# Side-chain swaps in a minibinder against a DUF2442 domain-containing protein

The starting design was a 64-residue minibinder that laid its second strand along a strand of the target, a DUF2442 domain-containing protein from Pseudomonadota. All structures and binding outcomes described here came from computation, not experiment.

Target sequence: MFYIKTIEPNAANYSIKITFSDNVTIIADFKELLEKGVMIALKNPATFNQVQIGHKGRSILWPEQDIDFCADSLRLKFYSSQAA

Starting design: GDELEIVQVLVPLEDGDGPKPRSHFHFVRKSKLKAFMRFVEEVKKNNDPDEISELIHDWLSENQ

Predicted structure:
Amino acid sequence: MFYIKTIEPNAANYSIKITFSDNVTIIADFKELLEKGVMIALKNPATFNQVQIGHKGRSILWPEQDIDFCADSLRLKFYSSQAA
Amino acid sequence: GDELEIVQVLVPLEDGDGPKPRSHFHFVRKSKLKAFMRFVEEVKKNNDPDEISELIHDWLSENQ
Repeated sequence: MFYIKTIEPNAANYSIKITFSDNVTIIADFKELLEKGVMIALKNPATFNQVQIGHKGRSILWPEQDIDFCADSLRLKFYSSQAA
Repeated sequence: GDELEIVQVLVPLEDGDGPKPRSHFHFVRKSKLKAFMRFVEEVKKNNDPDEISELIHDWLSENQ
């Protein structure tokens, strides 16, 4: 079970640097994800940068937009694109 | 290989923010989508909101 220790959003390229409880760091790239649906609201840089660590570090959260991304899912999706 | 698909699950809020659901996004392998959606619908019927997320997490851990 991995949980999120820190997040660093970068709205210039719509990415979030996420460090997990085992000190693995990923770069979650949201550029393509923000093109559809409820996630379009996150294209506003001020909104994107308001992302928070969710309950028990199991997600990242935009509370005013009611959008949550599972931490393990983000790790699964984006860890394979990163050399150790 | 088996591509990951983004999946939206609507879950009631745990901290009592009212009845407004939250969009929980997961990445699920394409080959597991039907089984995942069936599992999600079953847990939403039979569990409290705070248990739903934990059960989904456990299922994904065991099946992906």

Binder Ser23 and Phe25 formed backbone hydrogen bonds with the target stretch from Asp66 to Cys70. At one end, binder Lys20 and Arg22 made salt bridges with target Asp66. Toward the other, binder Leu4, Ile6, Phe25 and Phe27 covered a largely hydrophobic surface formed by target Phe69 and neighboring helices.

## 1. Arg22Ile and Ser23Leu

Binder Arg22 had rested against target Leu61, Asp66 and Asp68, while Ser23 had paired with the backbone of both aspartates. Versus the running best, the double variant was predicted to be the weaker binder. Leu23 kept the pairing and reached target Val38, but Ile22 only grazed the aspartates. Lost packing at position 22 was a plausible cause, although neither swap was isolated.

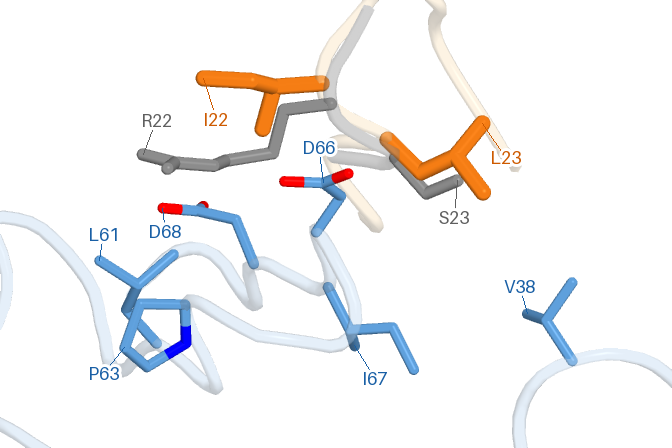
Arg22Ile and Ser23Leu near target Val38, Leu61, Asp66 and Asp68, with old side chains gray, new ones orange and target residues blue. These views use one predicted model apiece and draw its polar contacts as dashes; the discussion ignores those that don't recur across predictions.

## 2. Leu4Ser and Glu14Ser

Binder Leu4, in the first strand, had touched target Leu76 and Lys77; loop residue Glu14 had no stable contact. Under these swaps, the modelled interface became neither stronger nor weaker. Neither serine engaged the target, and binder Arg22 lost its salt bridge. Binder Ile6 shifted from target Phe69 to Leu76, perhaps compensating.

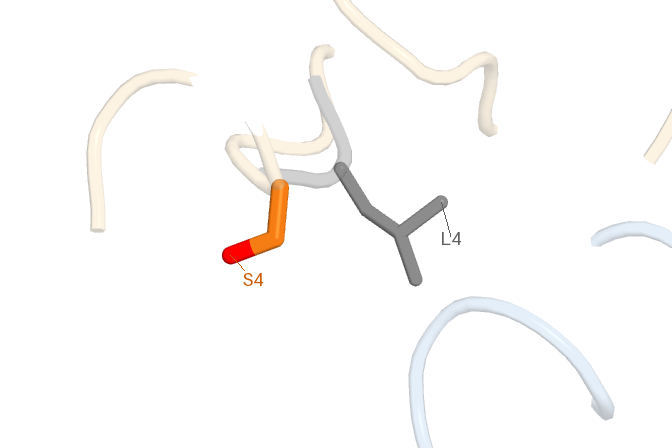
Leu4Ser, with the old binder overlaid on the new pose and no target residue close enough to draw.

## 3. Phe25Val

Binder Phe25 had nestled among target Val38, Met39, Ile67 and Phe69. The bottom line on Phe25Val was unaffected predicted binding. Val25 kept only the packing against target Phe69 and the backbone bond to Asp68. Binder His26 gained a hydrogen bond to target Cys70, possibly offsetting losses that included binder Ile6 and Phe27 leaving target Phe69.

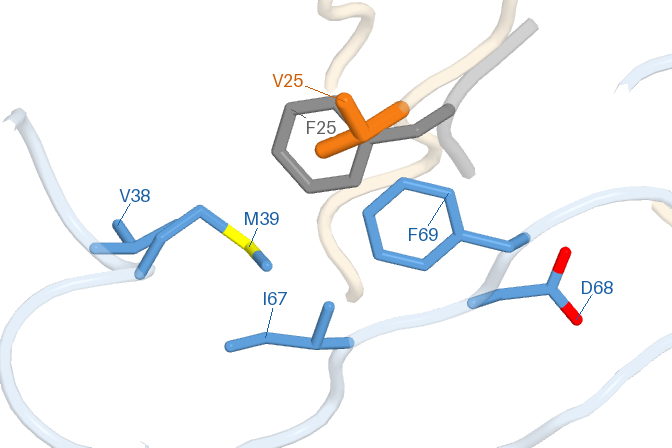
Phe25Val among target Val38, Met39, Ile67 and Phe69.

## 4. Glu3Leu

Binder Glu3 had occupied a loop without lasting target contact. The Glu3Leu variant's predicted engagement with the target remained steady. Leucine found no partner either, so its hydrophobic surface presumably added nothing to the interface.

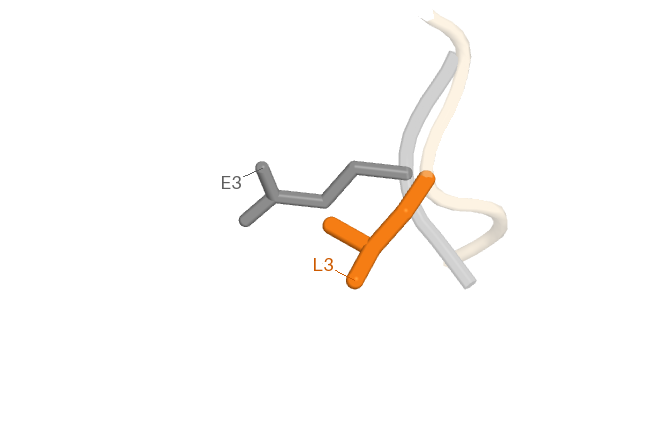
Glu3Leu, with no target residue near enough to show.

## 5. Glu14Asp

Binder Glu14 had likewise made no consistent contact. Versus the running best, Glu14Asp was predicted to give an equally good binder. Aspartate kept the charge on a shorter side chain and also stayed clear of the target, which probably explained the tie.

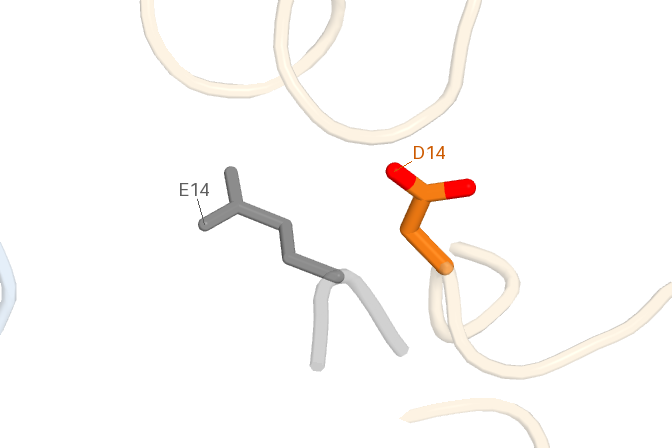
Glu14Asp, with the old binder superposed on the new pose and no target residue within drawing range.

## 6. Ser23Pro

Binder Ser23 had hydrogen-bonded through its backbone to target Asp66 and Asp68. Under Ser23Pro, the computed interface became weaker. That pairing disappeared, along with binder Lys20's salt bridge and Arg22's contact with target Leu61. Proline lacks an amide hydrogen and restricts backbone geometry, so it probably disrupted the joining of the strands.

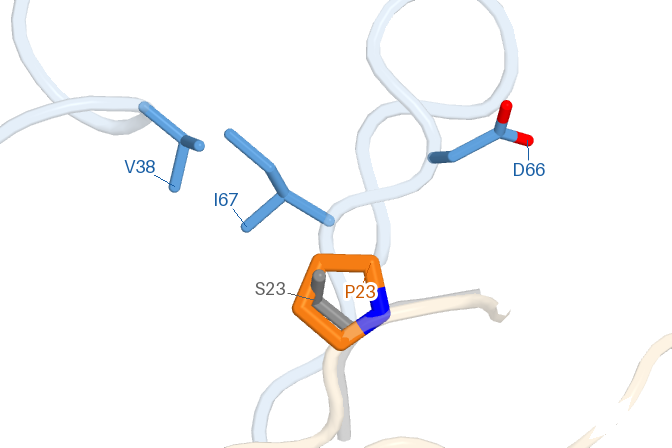
Ser23Pro beside target Val38, Asp66 and Ile67.

## 7. Arg22Thr and His24Tyr

Binder Arg22 had spanned target Leu61, Asp66 and Asp68, the last also touched by binder His24. The bottom line on this pair was poorer predicted binding. Both new residues touched only target Asp68. Threonine, branched near the backbone like isoleucine, may have lacked the necessary reach, though the tyrosine could also have contributed.

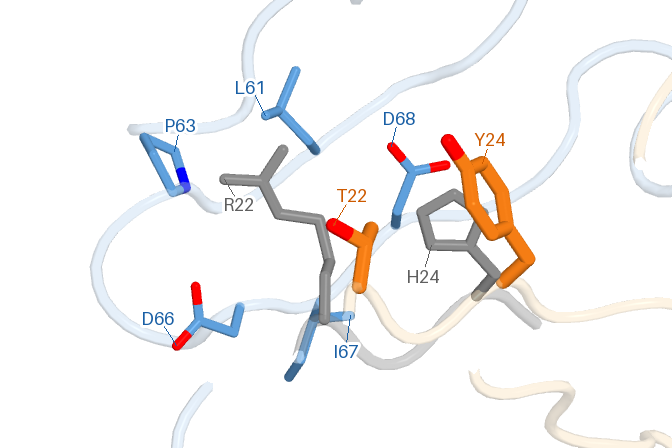
Arg22Thr and His24Tyr facing target Leu61, Asp66 and Asp68.

## 8. Arg22Phe

Binder Arg22 had combined broad packing with a salt bridge to target Asp66. The Arg22Phe variant's modelled engagement held steady. The ring lay against target Leu61, Asp66, Ile67 and Asp68, suggesting that sufficient coverage of this patch could substitute for the charge pair.

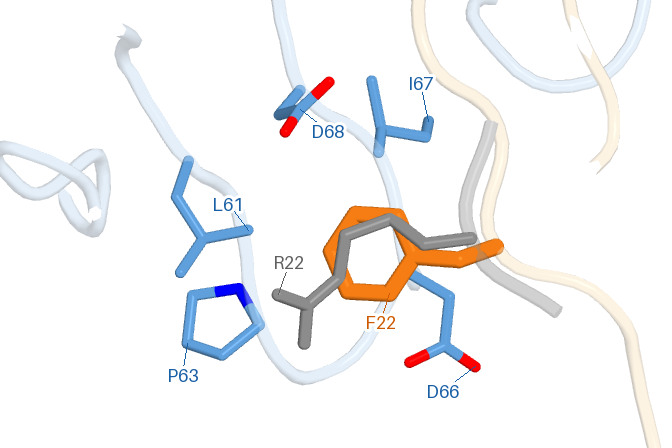
Arg22Phe against target Leu61, Asp66, Ile67 and Asp68.

## 9. Leu4Ser and Lys20Trp

Binder Leu4 had leaned on target Leu76 and Lys77, and binder Lys20 had paired with target Asp66. Versus the running best, this variant was predicted to be the weaker binder. It could not be placed reliably on the target, leaving no contacts to interpret. Because Leu4Ser had been tolerated in step 2, suspicion fell on the tryptophan or the combination.

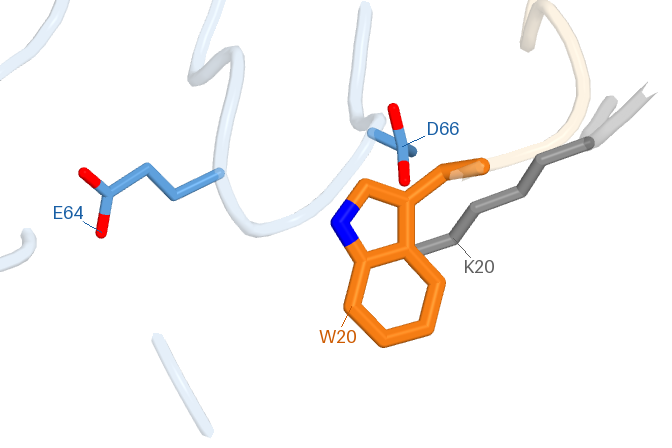
Lys20Trp near target Glu64 and Asp66, with the variant overlaid on the earlier design's pose.

## 10. Pro21His and Phe27Leu

Binder Pro21 had brushed target Asp66, while binder Phe27 had sat among target Leu33, Phe69, Ser73 and Lys77. Under these swaps, the predicted interface weakened. His21 remained marginal and Leu27 retained only target Ser73. New hydrogen bonds to target His55 and Asp72 accompanied losses at binder Ile6, Lys20 and Arg22. Removing the ring probably left its site underfilled, but the swaps were not separated.

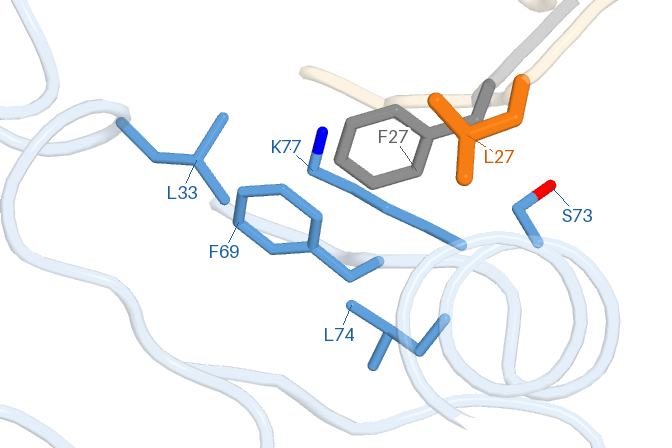
Phe27Leu among target Leu33, Phe69, Ser73 and Lys77.

## 11. Glu54Leu

Binder Glu54, in the second helix, had lightly touched target Arg58. The bottom line on Glu54Leu was poorer computed binding. Leucine merely skimmed target Met1 and Arg58, and binder Arg22 lost its salt bridge. Removing a negative charge near the target's basic loop may have cost electrostatic attraction, which needs no tight contact.

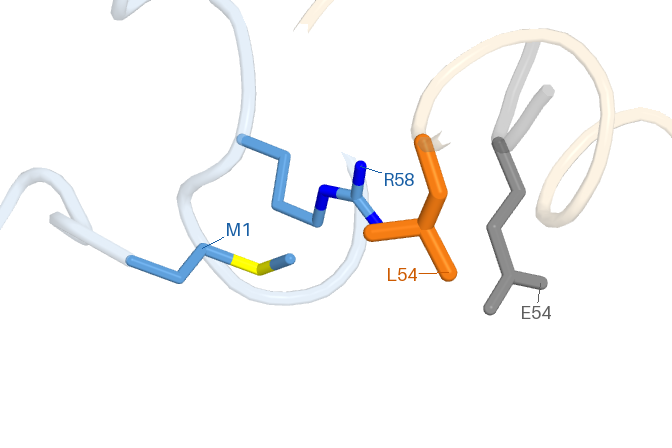
Glu54Leu near target Met1 and Arg58.

## 12. Phe25Tyr

Binder Phe25 had contacted target Val38, Met39, Ile67 and Phe69. The Phe25Tyr variant's predicted engagement faded. Tyrosine kept the backbone bonds but lost target Val38, while binder Arg22 lost target Leu61 and its salt bridge. The added hydroxyl probably suited these nonpolar surroundings poorly.

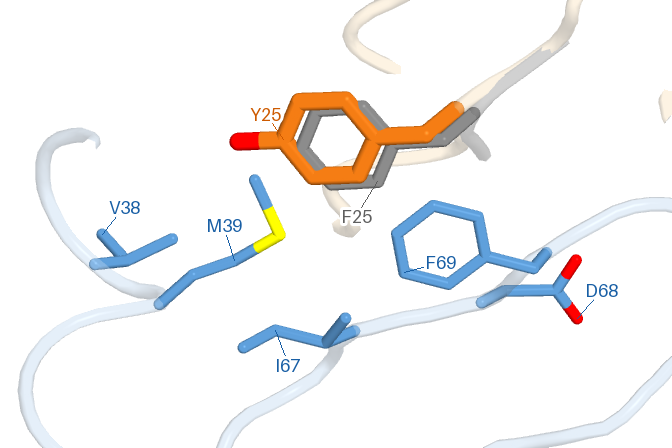
Phe25Tyr beside target Val38, Met39, Ile67 and Phe69.

## 13. Ile6Leu

Binder Ile6, in the first strand, had rested on target Phe69. Versus the running best, the Ile6Leu variant was predicted to be the stronger binder, and the swap was carried forward. Leu6 only grazed target Leu33 and Phe69, and binder Phe27 lost its contact with the latter, so the contacts did not explain the gain.

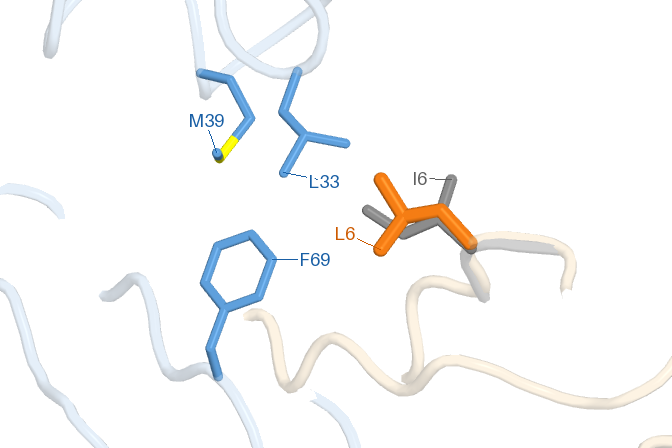
Ile6Leu near target Leu33, Met39 and Phe69.

## 14. Ser23Arg

Binder Ser23 had held target Asp66 and Asp68 through its backbone. Under Ser23Arg, the modelled interface grew neither stronger nor weaker, and serine stayed. Arginine preserved those bonds and reached target Val38, while binder Lys20 gained contact with target Asp66. Position 23 apparently mattered mainly for its backbone.

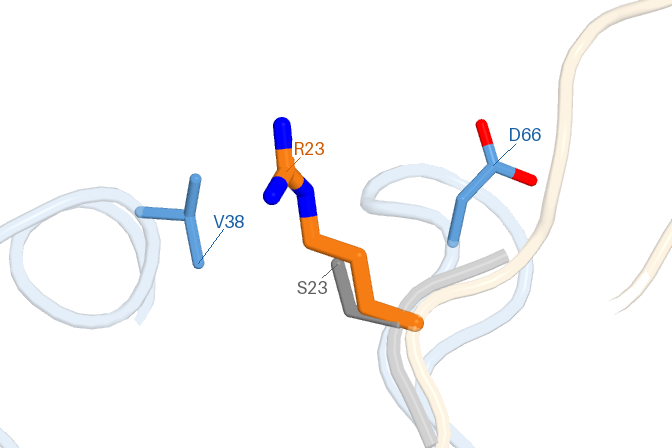
Ser23Arg beside target Val38 and Asp66.

## 15. Leu4Tyr

Binder Leu4 had lain against the target helix at Leu76 and Lys77. The bottom line on Leu4Tyr was poorer expected binding. Tyrosine kept both partners, and binder Phe27 gained target Phe78, so the contacts offered no clear reason for the decline.

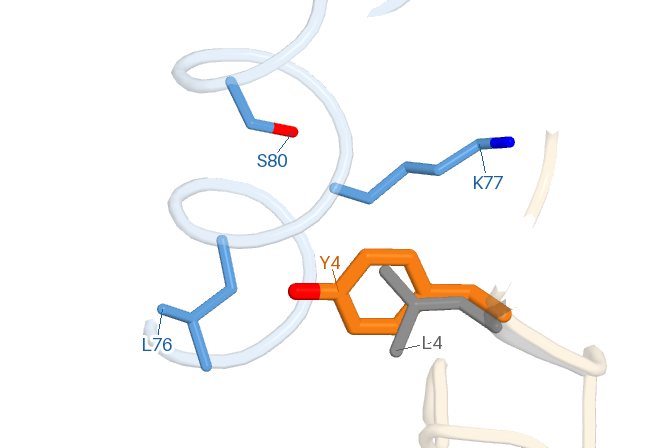
Leu4Tyr alongside target Leu76, Lys77 and Ser80.

## 16. Ser23Ala and Phe27Trp

Binder Ser23 had supplied strand pairing, and binder Phe27 had touched target Leu33, Ser73 and Lys77. The double variant's computed engagement faded. Ala23 kept the pairing, and Trp27 added target Phe69, Leu74 and Phe78, but binder Arg22 lost target Leu61. The bulkier ring may have displaced the strand, although an effect of alanine could not be excluded.

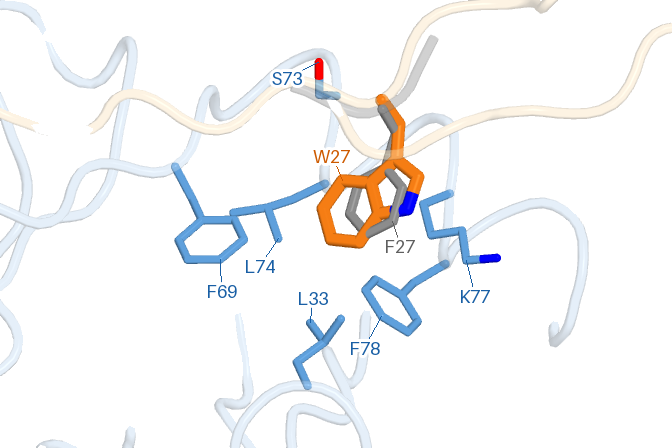
Phe27Trp among target Leu33, Phe69, Ser73, Leu74, Lys77 and Phe78.

## 17. Phe25Val

In the running best, now carrying Leu6, binder Phe25 had still covered target Val38, Met39, Ile67 and Phe69. Versus that design, the Phe25Val variant was predicted to be the stronger binder, and the swap was kept. Val25 packed only against target Phe69 but retained backbone bonds to both Asp68 and Cys70.

Binder Leu6 settled onto target Leu33 and Phe69, while binder Phe27 traded the former for the latter. The same swap had been neutral alongside Ile6, suggesting that valine freed space that leucine could use better than isoleucine.

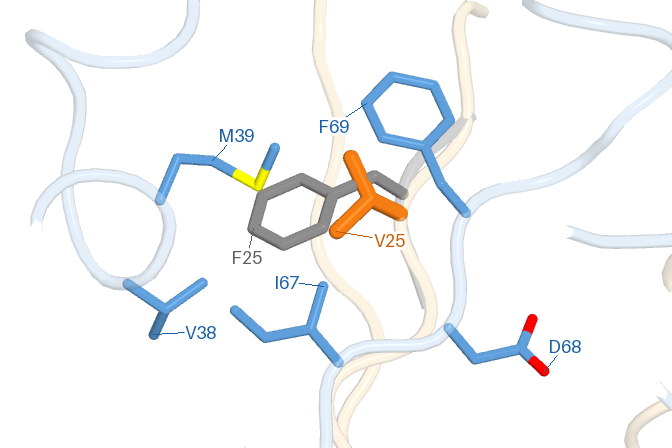
Phe25Val near target Val38, Met39, Ile67, Asp68 and Phe69.

## 18. Lys20Arg and Leu60Ile

In the running best, neither binder Lys20 nor second-helix Leu60 had held a stable target contact. Under these swaps, the predicted interface became stronger, and both were kept. Arg20 formed a salt bridge with target Asp66, and Ile60 met target Cys70. Binder Leu6 also gained target Lys36, and binder Phe27 regained target Leu33. Arginine's broad charged group, the added packing or both could have been responsible.

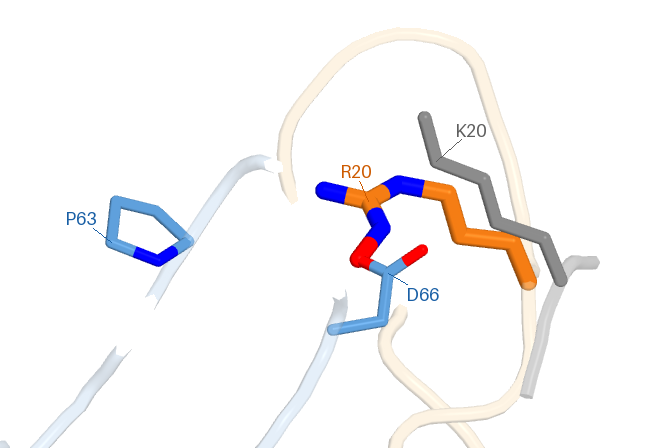
Lys20Arg near target Pro63 and Asp66.

## The final design and the target's preferences

The overall best design carried Ile6Leu, Lys20Arg, Phe25Val and Leu60Ile. It was predicted to bind far better than the start, with a confidently modelled interface.

Final design: GDELELVQVLVPLEDGDGPRPRSHVHFVRKSKLKAFMRFVEEVKKNNDPDEISELIHDWISENQ

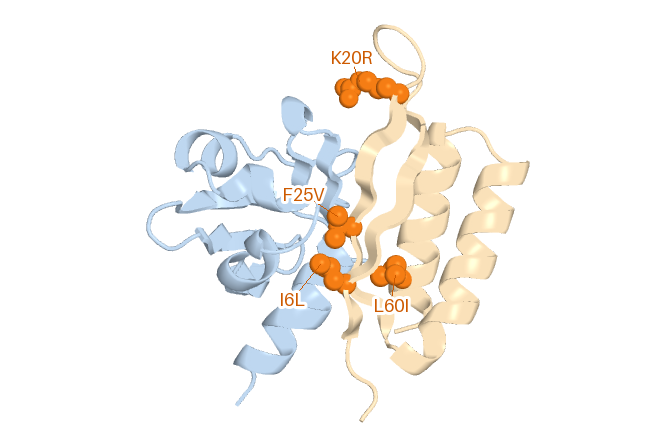
The final complex, with the target pale blue, the binder pale orange and side chains differing from the start shown as orange spheres.

The predictions favored a binder strand paired with target Asp66, Asp68 and Cys70 through the backbone of positions 23 and 25. Around target Phe69, they favored hydrophobic side chains that fitted together: leucine at binder position 6, valine at 25 and phenylalanine at 27, with Leu4 beside them on the target helix. Greater bulk was no guarantee of improvement.

Near target Leu61 and Asp66, binder position 22 did best with a large side chain, either arginine or phenylalanine, and the favored design also had arginine at 20. Its second helix supplied acidic partners for the target's basic loop, with binder Glu54 and Asp58 bridging to target Lys56 and Arg58, respectively, while binder His57 and Ile60 covered target Cys70.

The predictions disfavored proline at binder position 23, tyrosine at 4 or 25, and leucine in place of Glu54. Isoleucine or threonine at 22, tryptophan at 20, and leucine or tryptophan at 27 also appeared worth avoiding, though each was tried only alongside another swap.